Scientist: Our target is the archaeal nascent polypeptide-associated complex protein, and the site is a patch of helices and loops toward its C-terminal end. The binder is an antibody Fv.

The target sequence is: MFKMNPSDMKKMMKRMGINVDVEEVKDAERVLIETSGDKNFVVEQPSVTFLKMKGQTIIYVIGSLKEIEKEETTHQKRELEILEDDVQLVAAEAGVSLEEARKALEITNGDIAQAIMLLSAKKG

The starting design is: VH: QVQLQQSGPRLVRPSQTLSLTCAISGDSITNNRYSWSWIRQSPSRGLEWLGRTLYVLRALNYYAVSVKSRITVNPDTSRNQFTLQLNSVTPEDTALYYCARADLRSRRNSVFAYWGQGTLVTVSS VL: QSALTQPASVSGSPGQSITISCTGTSSDGRAVEYVSWYQQHPDKAPKVLLYDVSKRPSGVSSRFSGSKSGNTASLTISGLQAEDQADYHCSSPGGSLQVVFGGGTKLTVL

In silico complex, binder last:
Amino acid sequence: MFKMNPSDMKKMMKRMGINVDVEEVKDAERVLIETSGDKNFVVEQPSVTFLKMKGQTIIYVIGSLKEIEKEETTHQKRELEILEDDVQLVAAEAGVSLEEARKALEITNGDIAQAIMLLSAKKG
Amino acid sequence: QVQLQQSGPRLVRPSQTLSLTCAISGDSITNNRYSWSWIRQSPSRGLEWLGRTLYVLRALNYYAVSVKSRITVNPDTSRNQFTLQLNSVTPEDTALYYCARADLRSRRNSVFAYWGQGTLVTVSS
Amino acid sequence: QSALTQPASVSGSPGQSITISCTGTSSDGRAVEYVSWYQQHPDKAPKVLLYDVSKRPSGVSSRFSGSKSGNTASLTISGLQAEDQADYHCSSPGGSLQVVFGGGTKLTVL
Repeated sequence: MFKMNPSDMKKMMKRMGINVDVEEVKDAERVLIETSGDKNFVVEQPSVTFLKMKGQTIIYVIGSLKEIEKEETTHQKRELEILEDDVQLVAAEAGVSLEEARKALEITNGDIAQAIMLLSAKKG
Repeated sequence: QVQLQQSGPRLVRPSQTLSLTCAISGDSITNNRYSWSWIRQSPSRGLEWLGRTLYVLRALNYYAVSVKSRITVNPDTSRNQFTLQLNSVTPEDTALYYCARADLRSRRNSVFAYWGQGTLVTVSS
Repeated sequence: QSALTQPASVSGSPGQSITISCTGTSSDGRAVEYVSWYQQHPDKAPKVLLYDVSKRPSGVSSRFSGSKSGNTASLTISGLQAEDQADYHCSSPGGSLQVVFGGGTKLTVL
């Protein structure tokens, strides 16, 4: 498996006349690629490097690519955690509509306390 | 380590008020991730959730329908504790009383991982 | 009377598997969607065995498993042992921060 460190990558790009700022992402746990198609893709415990140029960033990911079903994505799990009973609680306690309460819960990833605090701050 | 320590009288006369206290260590009554409940257990009704208090911007209280007219659960933030007051008790209120902590969210609000030691309260003349 | 119905008692022999049911009153299965299970030995507070139907907290033996089908949740204890003799309770959220417990099941290990 070929692996190029950030320093070697920067030198290669500079030889090609391209100035880049190379930043390694420490402790990357996963990279999730969400698609409009039938499947999403994940790389677990990847090596992730940012190549920053004027106006653009290239993300260089090394690891084992897996196809996963859309139900397995973290994003989809978070949406499934918003319960109607929680929406009703937030709406009642913050004095807002069900729609506003639901949006606050979506923003706070199902956290009732944060949703109520978010809605109360908007009123103040 | 979260610990719940109960205190209060073990004998109460009919028509009086049952009053118990739950002192919290290792966590705060104002922790906005959790709620704090009273649960009782009797041979005739098994486990029965009575009510909870939680603190987001202010103290909020929720009570079981069966006792709603007689119950008060009060947080005491200065002492990091909460109390149960159950008015107008009868012998049917004789039970083993527990305090317990659960997650605030509806998905997990019936998962009580931390319990007090229990207090057997007898209602008798 | 509880909205979650459990059998009053169940028995089994060491090494066998047993199942304890917890049936809700709603027709759409919502009563058991987030059921939790407790084990309670005499003179002890209940201890969480399972939550979210089938998830085990750290320190709970894999002999304890949970499932649901329709309006009934099930606790299965495999490889039954003498120390499993206890009361078992199911619990579920009841809406508006309410909590419902089942009536409890006494497990006897013969």

Colleague: The structures and outcomes are all computed, so each verdict rests on a modelled interface and not on an experiment. Binder residues carry HC or LC for heavy or light chain, numbered sequentially along each. Every design builds on the best so far, the reference, and is compared with it.

Scientist: The starting design has no reliable placement on the target, so no contacts can be assigned. What does HC L57W/R107E do, in CDR-H2 and CDR-H3?

Colleague: It is predicted to be harmful, and the start remains the reference. With a bulkier side chain and a reversed charge, the placement is still uncertain, so contacts cannot explain the decline.

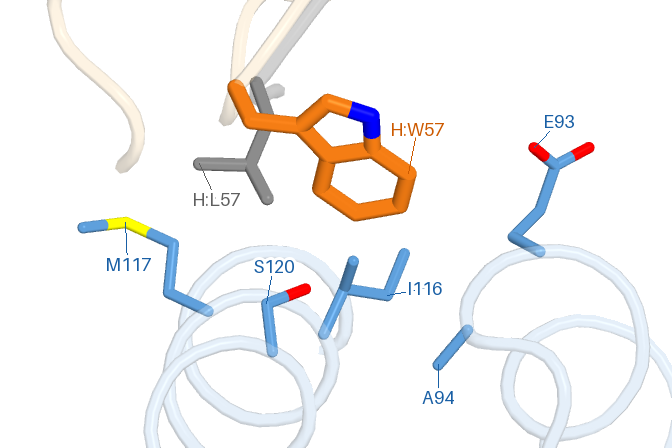
HC L57W is shown with target E93, I116 and M117, with the old side chain gray, the new one orange and the target residues blue. Here and below, any dashes link polar atoms that lie close in one sampled model; the description keeps to bonds found in a majority of the models.

Scientist: From the same start, what about LC E33K/G95P, in CDR-L1 and CDR-L3?

Colleague: Predicted affinity is higher, and this becomes the reference. LC K33 forms a salt bridge with target E81, and LC P95 rests against target D85. Lysine probably suits this acidic stretch better than glutamate, while proline may stiffen its loop, but their shares cannot be separated.

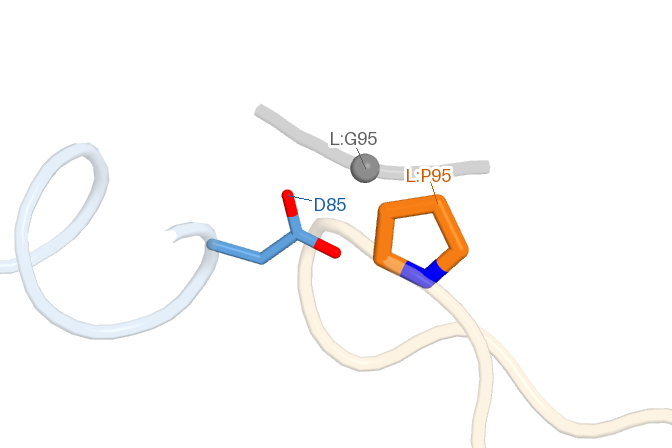
LC G95P is shown with target D85.

Scientist: HC N32, in CDR-H1, lies against target A113 and M117 and hydrogen-bonds to Q114. HC V56, in CDR-H2, contacts target A113 and I116. How does HC N32F/V56K fare?

Colleague: The modelled interface deteriorates sharply, so the reference stays. The binder no longer has a dependable placement. Phenylalanine may crowd the target helix, and lysine would bring a charge onto a nonpolar patch.

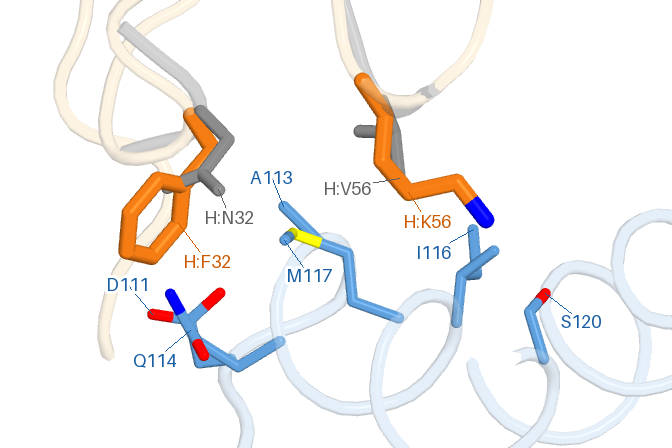
HC N32F/V56K is overlaid on the reference pose near target A113, Q114, I116 and M117.

Scientist: In CDR-H3, HC R105 grazes target N109, G110 and D111, while HC S106 contacts target L83 and hydrogen-bonds to D86. What happens with HC R105H/S106H?

Colleague: That is expected to be a weaker binder and is dropped. Its position on the target is unresolved. A histidine ring may fit poorly where serine reaches target D86, though either replacement could be responsible.

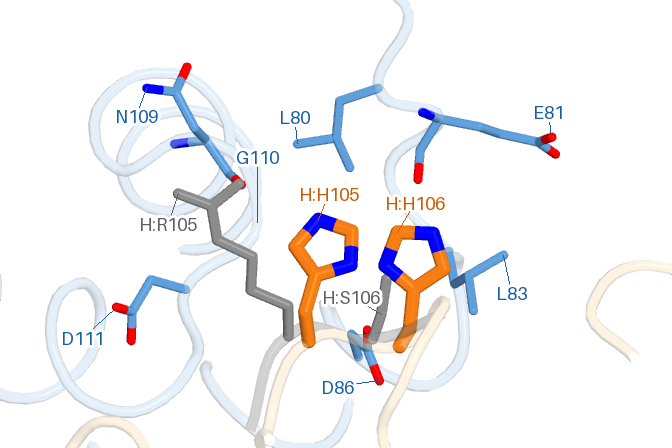
HC R105H/S106H is overlaid on the reference pose near target L83, D86, G110 and D111.

Scientist: And HC N32D/S106N, at the residues that hydrogen-bond to target Q114 and D86, respectively?

Colleague: The pair is predicted to be strongly deleterious, and neither is kept. No clear binding mode emerges. Aspartate adds negative charge near an acidic surface, and asparagine may be too large to reproduce the serine's geometry.

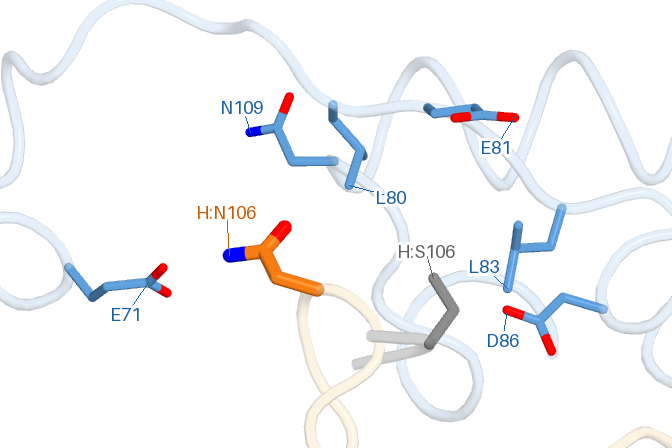
HC S106N is overlaid on the reference pose near target L83, D86 and N109.

Scientist: HC L60, in CDR-H2, leans on target E93, and LC R56, in CDR-L2, has no consistent contact. What comes of HC L60P with LC R56K?

Colleague: Predicted affinity is much lower, leaving the reference unchanged. The placement becomes unreliable. Proline restricts the backbone and removes its amide hydrogen, so it may distort CDR-H2, but the milder LC replacement could also contribute.

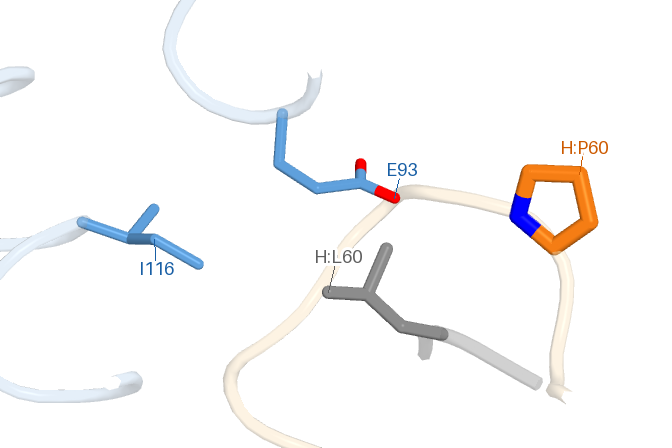
HC L60P is overlaid on the reference pose near target E93 and I116.

Scientist: What about HC R105I with LC K55R? The HC arginine only skims target N109 through D111, and the lysine, in CDR-L2, has no regular partner.

Colleague: The modelled interface improves, and both carry forward. HC I105 settles against target G110 and D111. Beside it, HC L104 gains a backbone-to-backbone hydrogen bond with target I112, and HC S106 gains contact with target G110 and a hydrogen bond to the L83 backbone. LC R55 makes no lasting contact here. The compact, branched isoleucine may seat CDR-H3 more closely, although it is not tested alone.

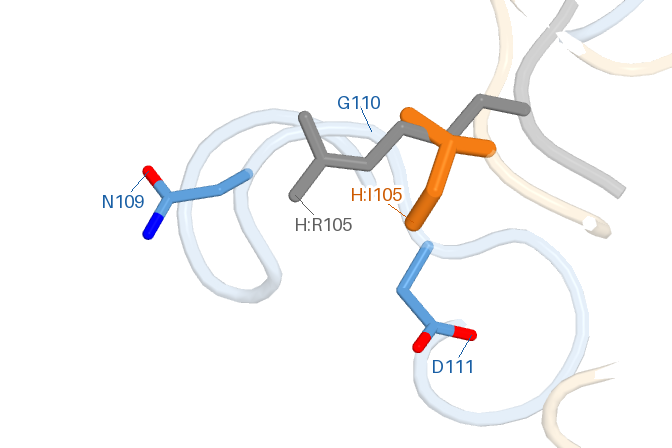
HC R105I is shown with target N109, G110 and D111.

Scientist: HC S106 now hydrogen-bonds to target D86 and the backbones of L83 and G110. How does HC S106E do, together with LC R55N at that unengaged arginine?

Colleague: It is predicted to be very harmful and is discarded. The binder loses its defined position. Glutamate probably overfills the serine's space and is repelled by target D86, and the LC replacement also removes a positive charge.

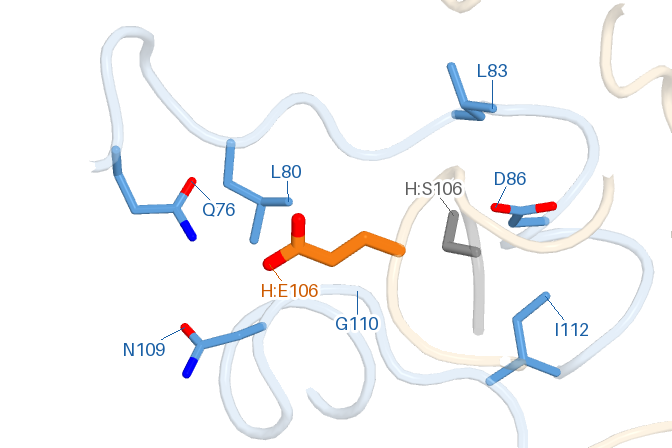
HC S106E is shown with target L83, D86, G110 and I112.

Scientist: In this reference, HC L60 still rests on target E93, and LC K33 only brushes target E81. What of HC L60N with LC K33N?

Colleague: Predicted affinity is lower, so the reference holds. HC N60 scarcely reaches target E93, and LC N33 has no stable contact. Reduced packing, lost charge attraction or both could account for it.

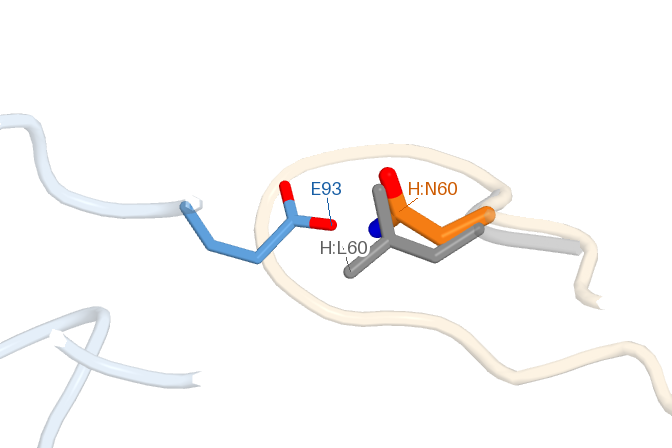
HC L60N is shown with target E93, with the reference binder overlaid on the new pose.

Scientist: Suppose that leucine on target E93 takes HC L60I instead, paired with LC R55K at the arginine without a partner?

Colleague: A weaker binder is expected, and neither replacement stays. HC I60 still lies against target E93, and LC K55 remains unengaged, so the contacts do not explain the loss.

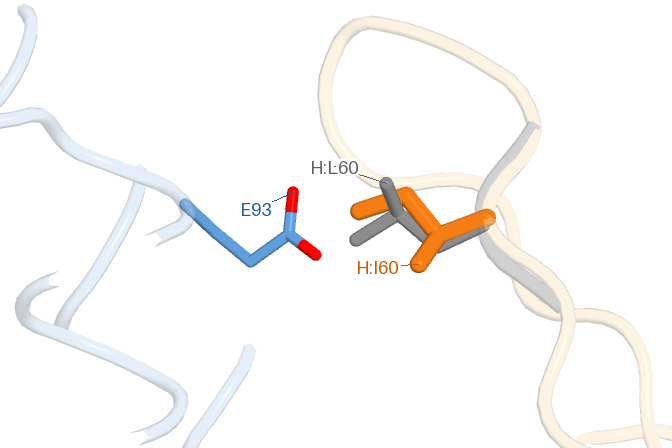
HC L60I is shown with target E93, with the reference binder overlaid on the new pose.

Scientist: Neither LC R30 in CDR-L1 nor LC D52 in CDR-L2 touches the target consistently. What does LC R30N/D52K do?

Colleague: The modelled interface deteriorates, and the design is set aside. The binder shifts: LC K52 grazes target E29, LC R55 forms a salt bridge with it, and HC R108 meets target L83. Meanwhile, HC L104 and HC S106 lose their hydrogen bonds to the target I112 and L83 backbones, and HC I105 leaves target G110. The new contacts apparently fail to compensate for loosening CDR-H3.

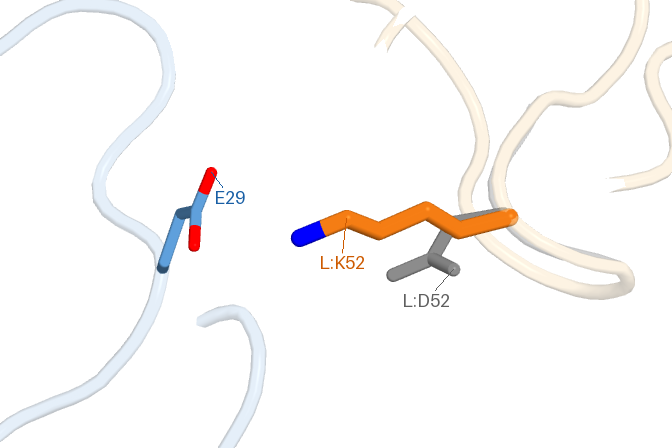
LC D52K is shown with target E29, with the reference binder overlaid on the new pose.

Scientist: HC R107 lightly touches target E79, L80 and E81, and LC S96, in CDR-L3, just reaches target L89. How about HC R107G with LC S96A?

Colleague: This is predicted to be beneficial and becomes the reference. The new residues make only faint contacts, HC G107 with target R78, L83 and D86, and LC A96 with target L89. But the binder moves, bringing LC K33 against target E81 and L83 and letting LC Y34 hydrogen-bond to the target E81 backbone. Removing the bulky arginine may make room for CDR-L1, though the alanine could matter too.

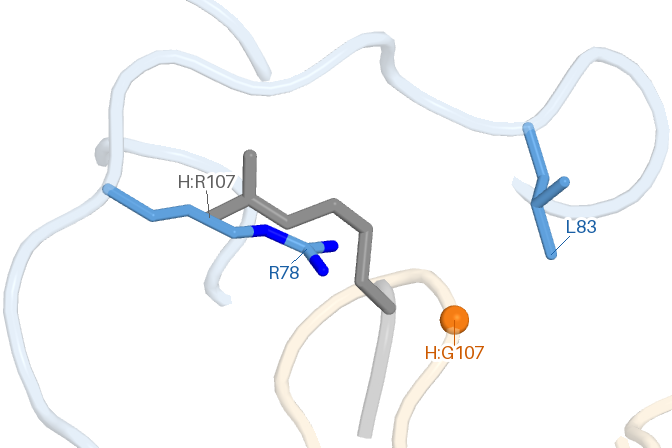
HC R107G is shown with target R78 and L83, with the previous binder overlaid on the new pose.

Scientist: HC I105 sits on target G110 and D111, and LC P95 on target D85. What if HC I105R and LC P95G restore the starting residues?

Colleague: Predicted affinity is far lower, so isoleucine and proline stay. HC R105 merely brushes target D111, as LC G95 does target L83 and D86. The shifted binder picks up contacts with target E93, D86 and I112, but CDR-H3 loses its hydrogen bonds to the target I112 and L83 backbones. That again suggests the seating of this loop matters more than contacts added elsewhere.

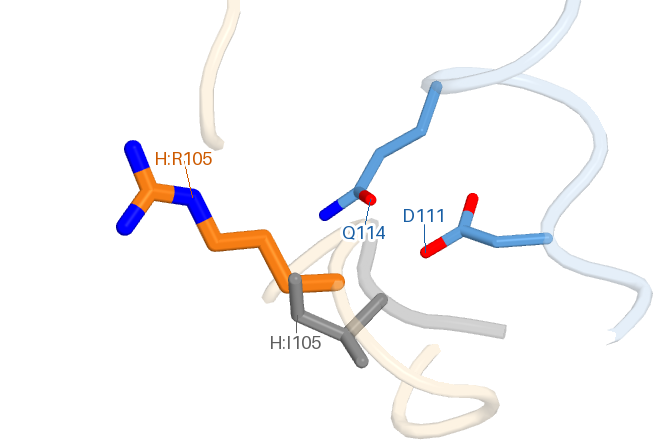
HC I105R is shown with target D111 and Q114, with the reference binder overlaid on the new pose.

Scientist: HC Y114, in CDR-H3, has no persistent target contact, while LC L97, in CDR-L3, lies against target L89. What follows from HC Y114D with LC L97H?

Colleague: The result is expected to be a much weaker binder and is not kept. It cannot be placed with confidence. Histidine may spoil a nonpolar contact between leucines, or losing the tyrosine may undermine the shape of CDR-H3.

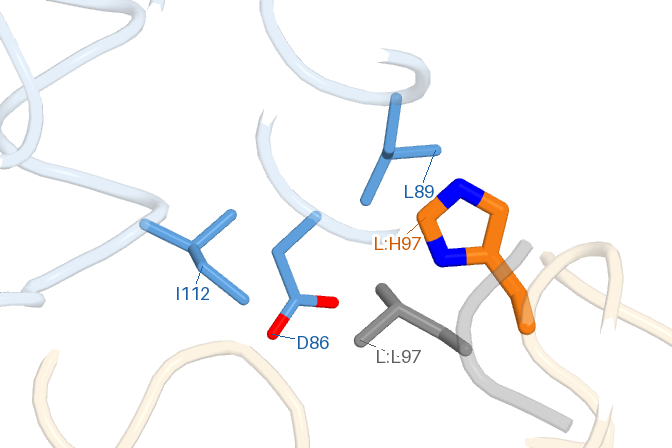
LC L97H is overlaid on the reference pose near target D86, L89 and I112.

Scientist: HC L57 contacts target M117, and HC N109, in CDR-H3, has no steady partner. How does HC L57G/N109A turn out?

Colleague: It is predicted to be helpful, and both join the reference. Neither new residue holds a target contact, so the contacts leave the gain unexplained. An effect on loop shape is possible.

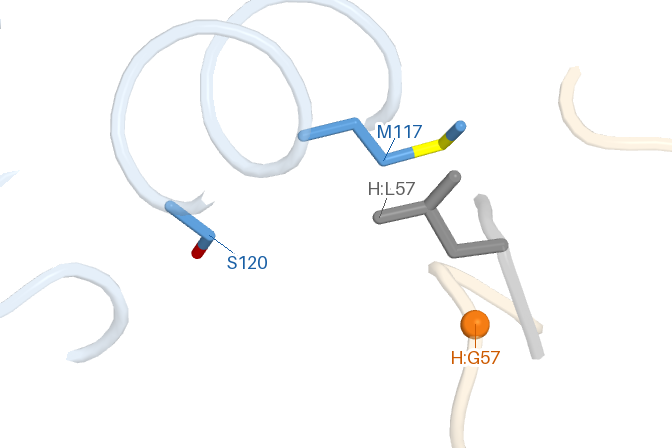
HC L57G is shown with target M117 and S120.

Scientist: HC N32 now rests on target M117, and LC K33 lies along target E81 and L83, with a salt bridge to E81. What about HC N32D with LC K33E?

Colleague: The modelled interface deteriorates severely, and the reference stands. No trustworthy placement remains. LC E33 would probably repel target E81. HC N32D appears in another large predicted loss as well, but never alone, so its share is uncertain.

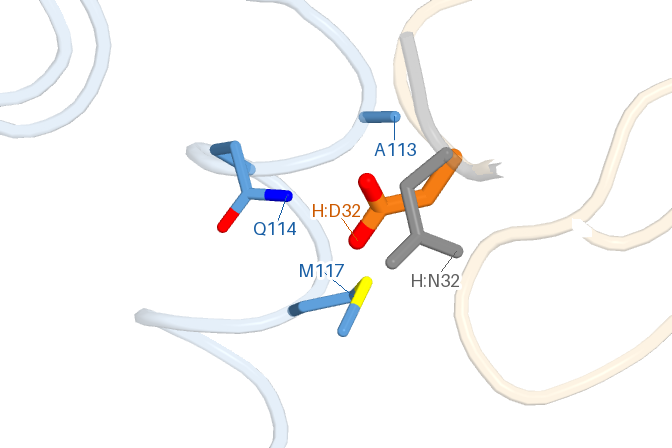
HC N32D is overlaid on the reference pose near target A113, Q114 and M117.

Scientist: Which design comes out best overall?

Colleague: The one carrying HC L57G/R105I/R107G/N109A and LC E33K/K55R/G95P/S96A. Its predicted affinity is far higher than the start's, with moderate confidence in the modelled interface.

Its sequence is: VH: QVQLQQSGPRLVRPSQTLSLTCAISGDSITNNRYSWSWIRQSPSRGLEWLGRTLYVGRALNYYAVSVKSRITVNPDTSRNQFTLQLNSVTPEDTALYYCARADLISGRASVFAYWGQGTLVTVSS VL: QSALTQPASVSGSPGQSITISCTGTSSDGRAVKYVSWYQQHPDKAPKVLLYDVSRRPSGVSSRFSGSKSGNTASLTISGLQAEDQADYHCSSPGPALQVVFGGGTKLTVL

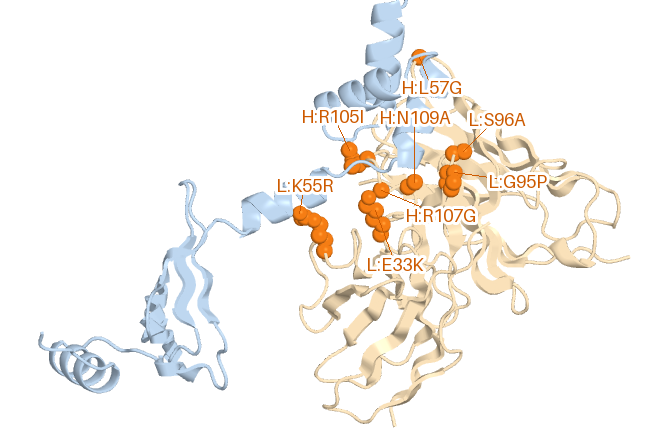
The final complex is shown with the target pale blue, the binder pale orange and the side chains that differ from the start as orange spheres.

Scientist: So what does this target want from a binder?

Colleague: The predictions favor a closely seated CDR-H3 with compact side chains. HC L104 pairs backbones with target I112, HC I105 covers target G110 and D111, and HC S106 hydrogen-bonds to target D86 and the L83 and G110 backbones. In the final model, the HC G107 backbone also bonds to target D86.

Around that loop, they favor positive side chains facing glutamates: LC K33 with target E81, LC R55 with target E79, and HC R58 with target E93. The tyrosines LC Y34 and HC Y62 add hydrogen bonds to the target E81 backbone and E93, respectively. Nonpolar packing comes from HC V56 on target A113, I116 and M117, HC L60 on target E93, LC L97 on target L89, and LC P93 and LC P95 on target L83 and D85. A small, neutral HC N32 sits against target M117.

They disfavor designs with larger residues at HC 106, acids at HC 32 or LC 33, polar replacements at HC 56 or LC 97, proline at HC 60, or new contacts that come at the expense of CDR-H3. Because the replacements all come in pairs, these preferences at single positions remain inferences.